# Substitutions in a minibinder against a DUF615 domain-containing protein

A tryptophan, set in a helix beside two arginines, marks this site on a DUF615 domain-containing protein from a Deltaproteobacteria bacterium. The binder is a helical miniprotein of 66 residues. All structures and binding outcomes here come from computational prediction, and none is an experimental measurement.

Target sequence: MGRKRSSKGFQWVREDQADDARAPVARTTHREIRAADERIMQIALDLLARTEKERSELEIPPVMLDALADDARLQGEPRNRHRRRIKSLLRSLDDLDALVEAMKRETEGERRSRELERWRTRLLNGTDEDLQAFVLAYPSADRSTLRTLVRAAGREDAAGQKARKKLFSTLKGAWTPA

Starting binder sequence: SEEEEEDQKYFKKILQIGLNQGDNPEGLAELEALLEEYLSKDRTSPESLFNQGTAQRILERVKAKQ

Structure prediction before any mutation:
Amino acid sequence: MGRKRSSKGFQWVREDQADDARAPVARTTHREIRAADERIMQIALDLLARTEKERSELEIPPVMLDALADDARLQGEPRNRHRRRIKSLLRSLDDLDALVEAMKRETEGERRSRELERWRTRLLNGTDEDLQAFVLAYPSADRSTLRTLVRAAGREDAAGQKARKKLFSTLKGAWTPA
Amino acid sequence: SEEEEEDQKYFKKILQIGLNQGDNPEGLAELEALLEEYLSKDRTSPESLFNQGTAQRILERVKAKQ
């Protein structure tokens, strides 16, 4: 297993500030080096999985955006080399932690959207207990308003379609993070 | 599944019991205990996992009222 492959004396893990308490330069274990590399690779893969529009909503340097876009044009070993370049660019960022936090907010936004759609489906297909669960979980919700919208949303005409759209936006307005 | 449907009925009964008791201290304590019991068991179905998330939110609200 690859301990010898990573044993060339690589010595930094800046995320472990216990170094302030150590007399010599910290001896970083191969496990710590591997974990740091895996973290950077996971961040790179998460960015690659996003669309160019989603990436543009993050504060990513233009050189990084270009590198991420270019990955799709590569295969095999050229892509592997390019991904090592993407990791190098990530390591060089002034504030990688700020990027990671920005990525979490967008991930939470996607979860929010999926959760809201699931609530709309439950309310449309369920009973008063489903509405009650939402109101208990999201105290800013107006039970009377939601009940009226759920009932109107059962119609098969334009009014029903309008009510379904308003139901979703109303749920969205009441939603809060955990 | 039939097991999933029974879990849904159980969760909804917890909600009804808690609401029938209102916001009095004994009612809030009972709802808290029921939600903690619900959350203590492992579940795997997507519907049950969603209920667990909902139960956690309600539990946090109930604790904040006490």
């Amino acid at each position: 297993m690859g301990r010898k492959r990573s044993s060339k004396g690589f010595q930094w893990v800046r995320e472990d500030q216990a170094d302030d308490a150590r007399a010599p330069v910290a001896r970083t274990t191969h496990r710590e080096i591997r974990a740091a590399d895996e973290r950077i690779m996971q961040i790179a893969l998460d960015l690659l999985a996003r669309t160019e529009k989603e990436r543009s909503e993050l504060e990513i340097p233009p050189v990084m955006l270009d590198a991420l876009a270019d990955d799709a044009r590569l295969q095999g070993e050229p892509r592997n080399r390019h991904r090592r370049r993407i990791k190098s660019l990530l390591r060089s960022l002034d504030d990688l932690d700020a990027l990671v936090e920005a990525m979490k907010r967008e991930t939470e936004g996607e979860r929010r959207s999926r959760e809201l759609e699931r609530w709309r489906t439950r309310l449309l297909n369920g009973t008063d207990e489903d509405l009650q669960a939402f109101v208990l979980a999201y105290p800013s919700a107006d039970r009377s308003t939601l009940r009226t919208l759920v009932r109107a949303a059962g119609r098969e005409d334009a009014a029903g379609q309008k009510a379904r759209k308003k139901l979703f936006s109303t749920l969205k307005g009441a939603w809060t993070p955990a | 599944s039939e097991e999933e449907e029974e879990d849904q009925k159980y969760f909804k009964k917890i909600l009804q019991i808690g609401l029938n008791q209102g916001d009095n201290p004994e009612g809030l304590a009972e709802l808290e205990a029921l939600l903690e019991e619900y959350l203590s068991k492992d579940r795997t179905s997507p519907e049950s996992l969603f209920n667990q998330g909902t139960a956690q939110r309600i539990l946090e609200r109930v604790k904040a009222k006490q």

The target's W119, R118 and R122 face the binder's third helix, which continues past target residues L136 and A137 toward the loop holding Y138 and P139. The binder's first helix meets the target's E129, D130, Q132 and A133. Each design is built on and compared with the template, meaning the best design so far, which is initially the starting sequence.

## K12W

K12W ranks far worse than the template. In the binder's first helix, K12 lies against the target's E129 and forms a salt bridge with D130. Tryptophan brings a bulky, uncharged ring to this acidic patch, and the complex is no longer modelled with confidence. The lost charge pairing is a likely cause.

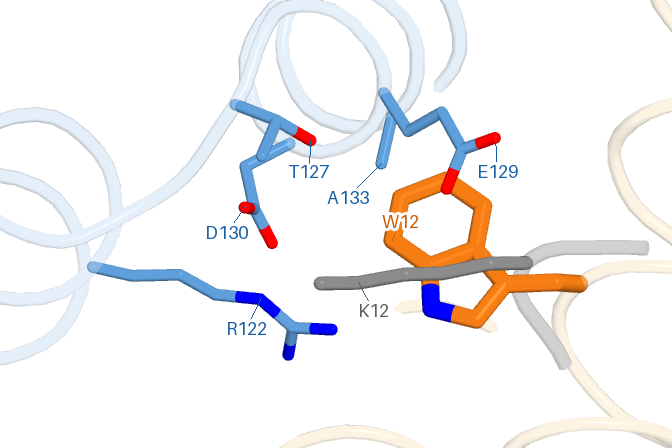
K12W near target E129 and D130, with the old side chain in gray, the new one in orange and target residues in blue. In every panel, a dashed line is a polar contact in that particular model; the text goes by what most predictions agree on, which may be fewer bonds.

## F50E

The F50E design comes out far behind in the prediction. F50, in the binder's third helix, rests against the target's E115, R118, W119 and R122. Glutamate might seem to suit the arginines, but it removes a broad nonpolar face from beside W119, and no reliable binding arrangement emerges.

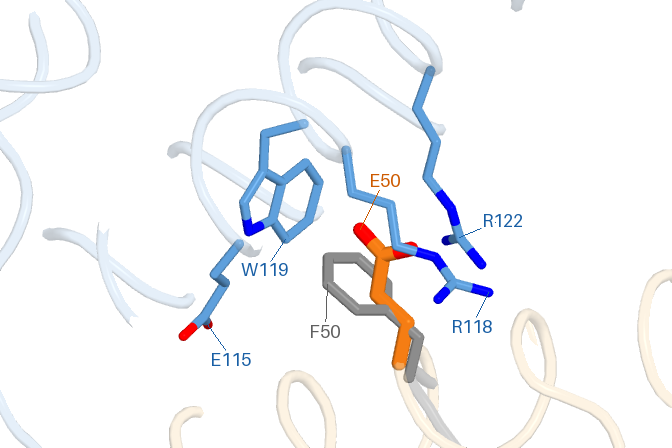
F50E, overlaid on the template's pose, with target E115, R118, W119 and R122.

## I58M

With I58M, the design ranks far worse. The binder's I58 makes nonpolar contact with the target's L136 and A137, whereas the methionine variant cannot be placed confidently. Both side chains are hydrophobic, which suggests that isoleucine's compact, branched shape matters here.

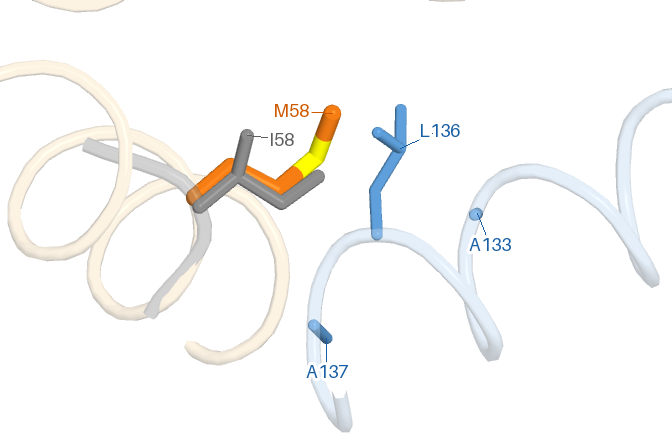
I58M, overlaid on the template's pose, with target A133, L136 and A137.

## F50K+R57W

F50K+R57W falls far behind in the prediction. Lysine replaces the binder's ring with a positive charge near the target's arginines. Tryptophan replaces R57, which forms a salt bridge with target E115, hydrogen-bonds to Y138 and the T176 backbone, and touches A137, Y138 and A178. The resulting complex is uncertain, and the two effects cannot be separated.

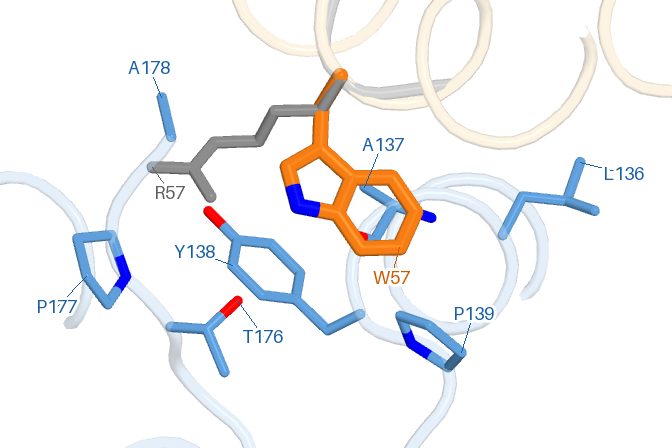
R57W, overlaid on the template's pose, near target A137, Y138, T176 and A178.

## T54E

T54E also ranks far worse. The binder's small T54 sits against the target's W119, one helical turn from F50. A longer, charged glutamate plausibly fits poorly against that ring, although the model gives no dependable placement to confirm this.

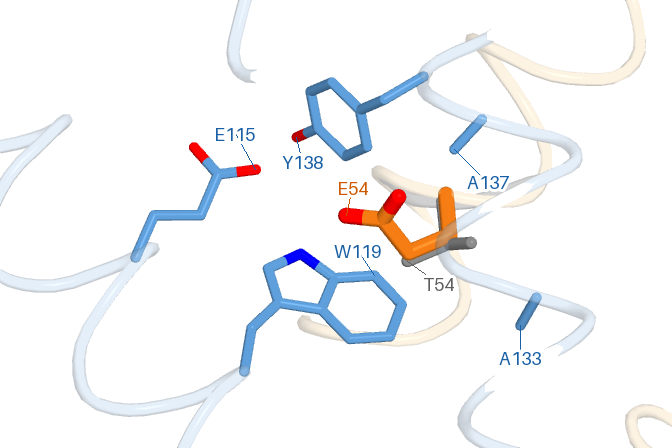
T54E, overlaid on the template's pose, near target E115, W119 and Y138.

## E47D+R57Y

The prediction puts E47D+R57Y far behind the template, with no trustworthy structure for the complex. The binder's E47 forms salt bridges with target R118 and R122, and aspartate keeps the charge but shortens its reach. Tyrosine at 57 cannot reproduce the salt bridge to target E115. Either change, or both, could be responsible.

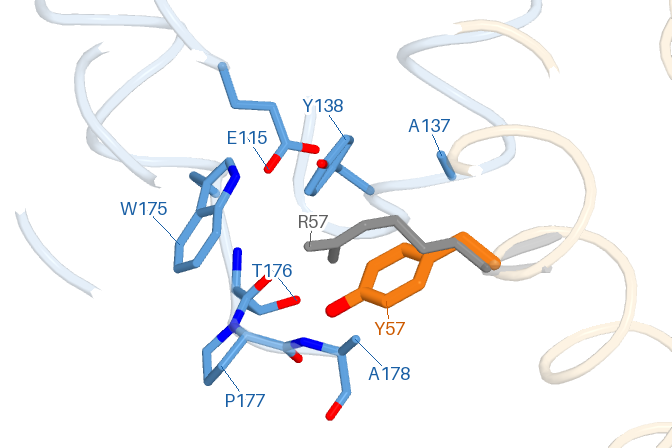
R57Y, overlaid on the template's pose, near target E115, A137 and Y138.

## F50M

F50M ranks far worse, and the binder's position becomes uncertain. Methionine preserves hydrophobicity but offers no flat ring to the target's W119 and neighboring arginines. Nonpolar character alone therefore seems insufficient at binder position 50.

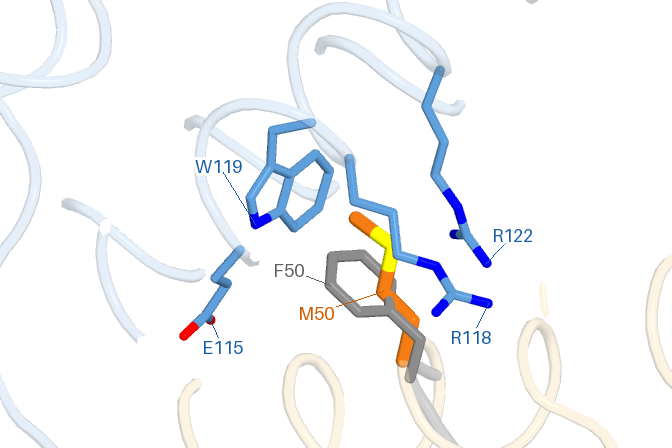
F50M, overlaid on the template's pose, with target E115, R118, W119 and R122.

## E47Q

The E47Q design comes out far behind in the prediction. Glutamine is nearly the same size as the binder's E47, but lacks the charge needed for salt bridges with target R118 and R122. The model loses confidence in the complex, pointing to a role for that charge.

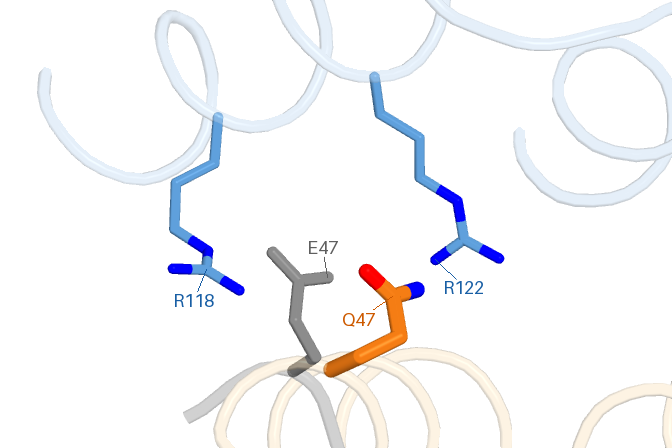
E47Q beside target R118 and R122.

## L19G

L19G ranks better and becomes the template. L19, in the binder's first helix, lies against the target's Q132, while glycine retains only a marginal contact. Leucine may be an awkward neighbor for this polar residue, but the contacts do not explain the gain.

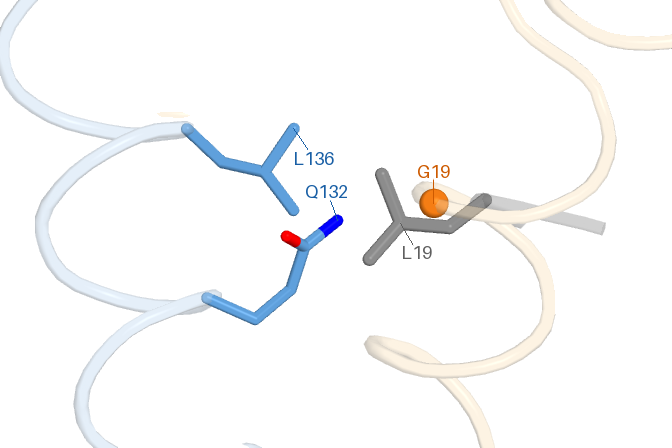
L19G beside target Q132 and L136.

## F50L

On the new template, F50L ranks far worse. The binder's F50 still lies against target R118, W119 and R122, and leucine yields no convincing complex. As with methionine, an aliphatic side chain apparently cannot stand in for the phenyl ring.

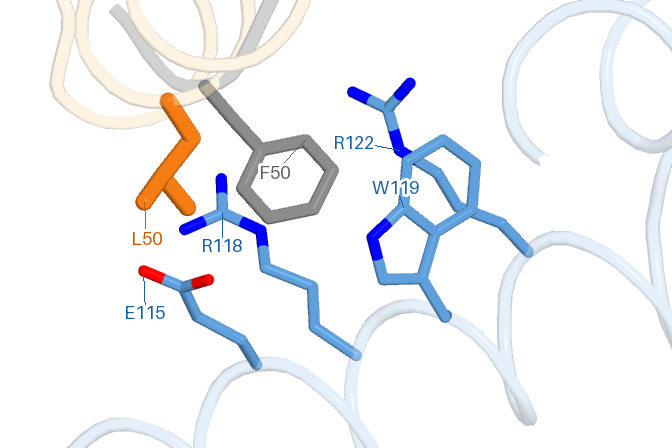
F50L, overlaid on the template's pose, with target E115, R118, W119 and R122.

## R57I+R61N

R57I+R61N comes out ahead in the prediction, and both substitutions are carried forward. The binder's I57 gives up arginine's salt bridge and hydrogen bonds, keeping only nonpolar contact with target A137. R61 touches target P139 and hydrogen-bonds to the backbone of V135 and L136, whereas N61 bonds to the backbone of L136 and A137.

Shorter, less flexible side chains may suit this end of the target helix, though neither substitution can be credited alone. The polar contacts of R57 are evidently dispensable in this combination.

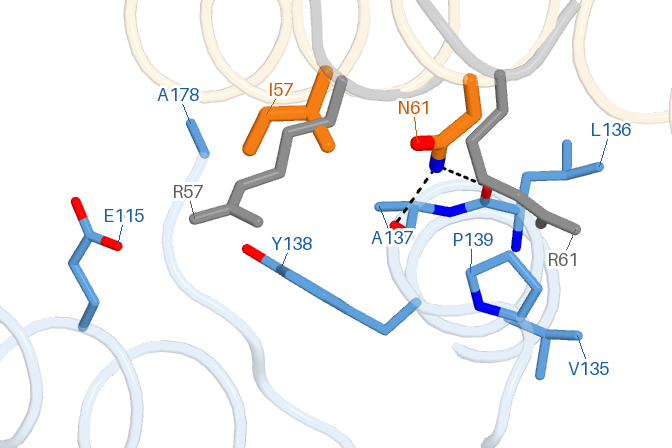
R57I+R61N near target E115, L136, A137, Y138 and P139.

## F50W+N61D

F50W+N61D ranks far worse. The binder's W50 still touches target R118, W119 and R122, but N51 loses its hydrogen bond to R122, perhaps disturbed by the larger ring. D61 lacks the amide hydrogens that asparagine can donate to the target backbone, and only grazes L136 and P139. A new salt bridge from binder K12 to target E129 does not compensate, and each substitution's share of the decline is unknown.

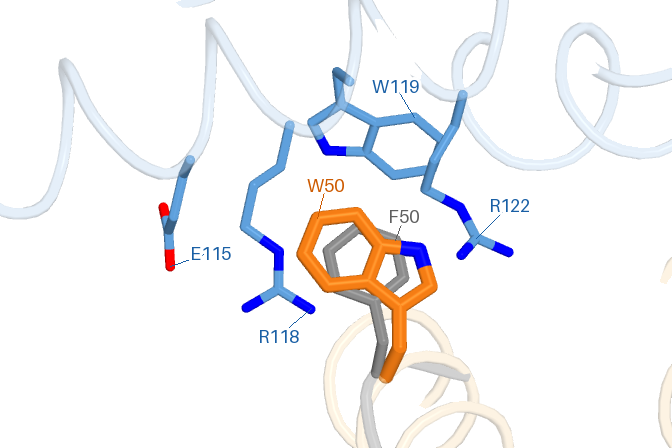
F50W with target E115, R118, W119 and R122.

## E47Y

E47Y lands far behind in the prediction. Tyrosine still touches the target's R122, but without the salt bridge that glutamate makes. Binder K12 gains a salt bridge to target E129 and binder I57 reaches Y138, yet neither appears to offset the missing charge.

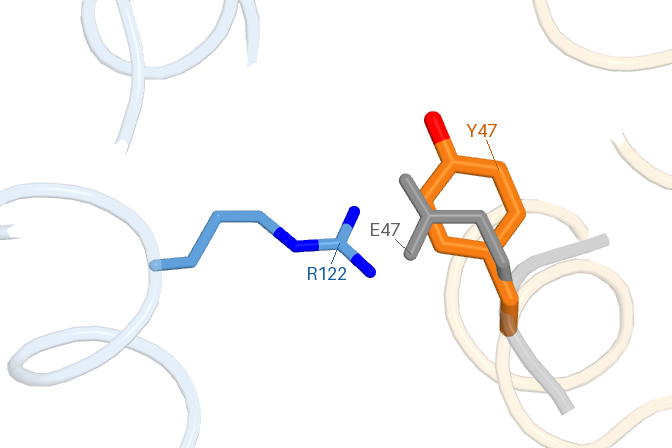
E47Y beside target R122.

## E47K

The E47K design ranks worse. Lysine puts a positive charge near the target's R122 and keeps no stable contact in place of the salt bridge. In the binder's first helix, F11, K12 and L15 gain interactions with target A133, E129 and Q132, respectively. Why reversing the charge costs less than tyrosine does is unclear from the contacts.

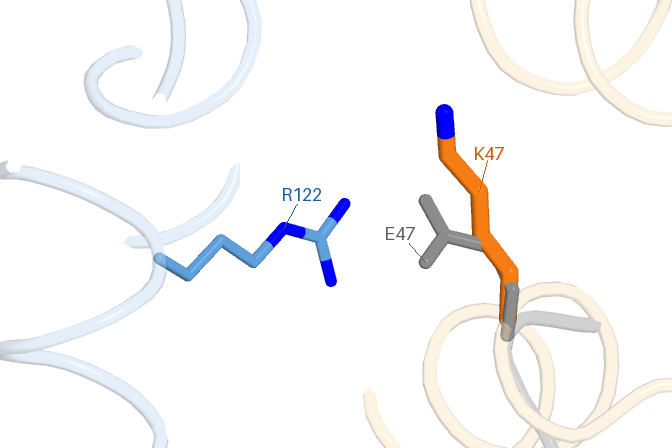
E47K beside target R122.

## L15Q

L15Q comes out far behind in the prediction. In this template, the binder's L15 touches target E129 and A133. Glutamine keeps E129 but trades A133 for Q132, while binder F11 picks up contact with A133. The small nonpolar surface of that alanine probably suits leucine better than an amide.

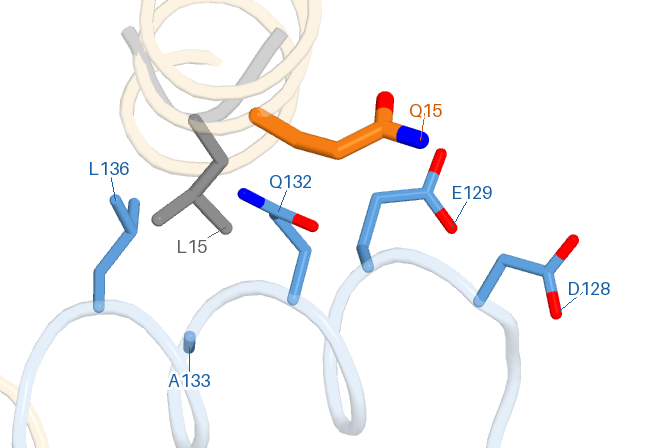
L15Q near target E129, Q132 and A133.

## N51D

N51D ranks better and becomes the template. The binder's hydrogen bond from position 51 to target R122 becomes a salt bridge. Aspartate adds a complementary charge with almost no change in shape, which likely accounts for the gain.

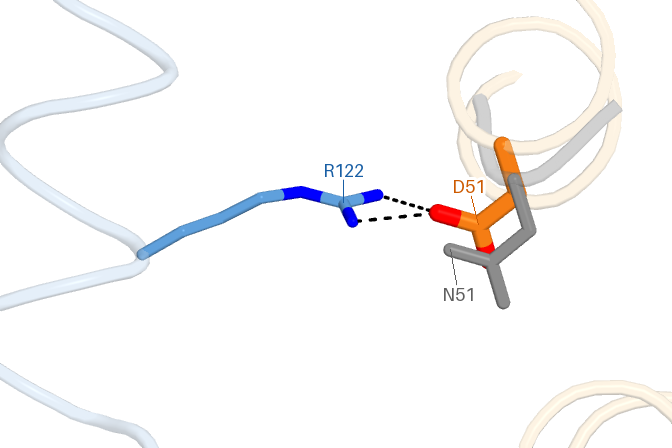
N51D beside target R122.

## D51Y

With D51Y, the design falls far behind in the prediction. Tyrosine makes a hydrogen bond to target R122 in place of the salt bridge. The binder also loses the backbone hydrogen bond from P46 and the salt bridge from E47, both to target R118, along with the K12 contact with E129, although L15 gains Q132. Lost charge and added bulk may together unsettle the interface.

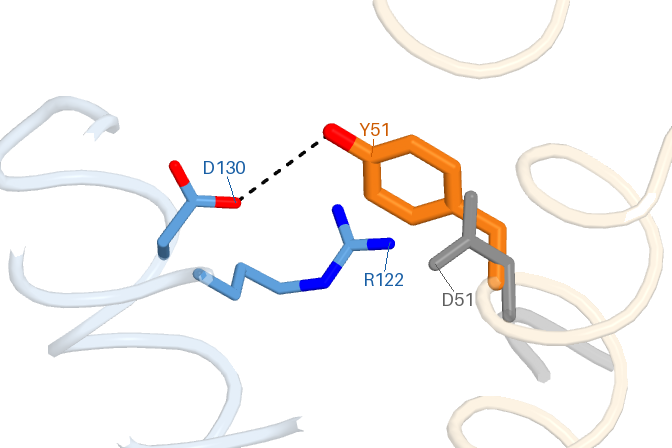
D51Y near target R122 and D130.

## E47D+I57P

E47D+I57P ranks far worse. The binder's D47 holds no lasting contact where glutamate bridges target R118 and R122, and P46 loses its backbone hydrogen bond to R118. P57 touches target A137 and Y138, but proline tends to distort a helix. New contacts from binder K12, L15 and N61 do not make up the difference, and neither substitution can be blamed alone.

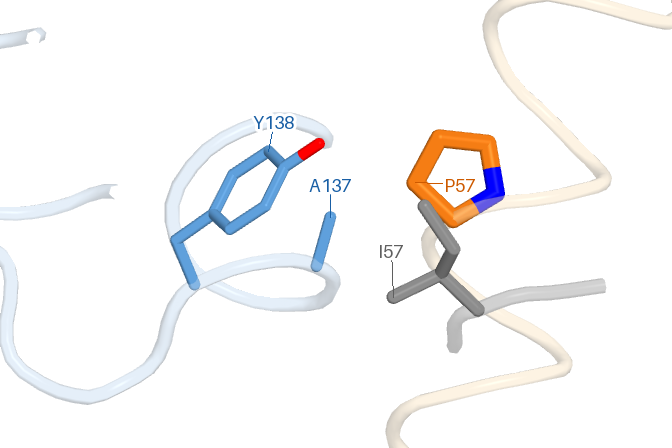
I57P beside target A137 and Y138.

## The resulting design and the target's preferences

The best design is L19G+N51D+R57I+R61N. It ranks far better than the starting binder, and its interface is predicted with confidence.

Final binder sequence: SEEEEEDQKYFKKILQIGGNQGDNPEGLAELEALLEEYLSKDRTSPESLFDQGTAQIILENVKAKQ

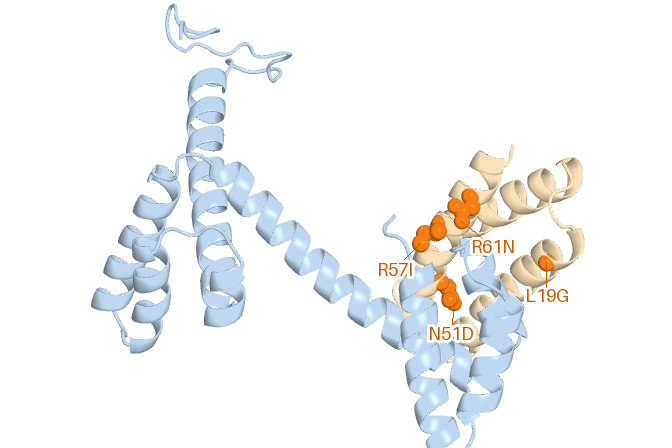
The whole final complex, with the target in pale blue, the binder in pale orange and side chains that differ from the start as orange spheres.

Around the target's R118, W119 and R122, the predictions favor a phenyl ring flanked by acids. Binder F50 touches all three, T54 rests against W119, and the P46 backbone hydrogen-bonds to R118. Glutamate at 47 pairs with both arginines, and aspartate at 51 with R122.

Near the target's L136 and A137, they favor compact side chains: isoleucine at binder position 58, and the jointly introduced I57 and N61, the latter bonding to the target backbone. In the binder's first helix, they favor lysine at 12 for target E129 and D130, leucine at 15 for A133, and glycine over leucine at 19.

The predictions argue against replacing F50, even with leucine or methionine, and against removing the charge at 12, 47 or 51. They also disfavor glutamine at 15, glutamate at 54 and methionine at 58. Aspartate at 47 or 61, tryptophan at 50, and aromatics or proline at 57 appear only in paired substitutions that rank far worse, so the case against each is less certain.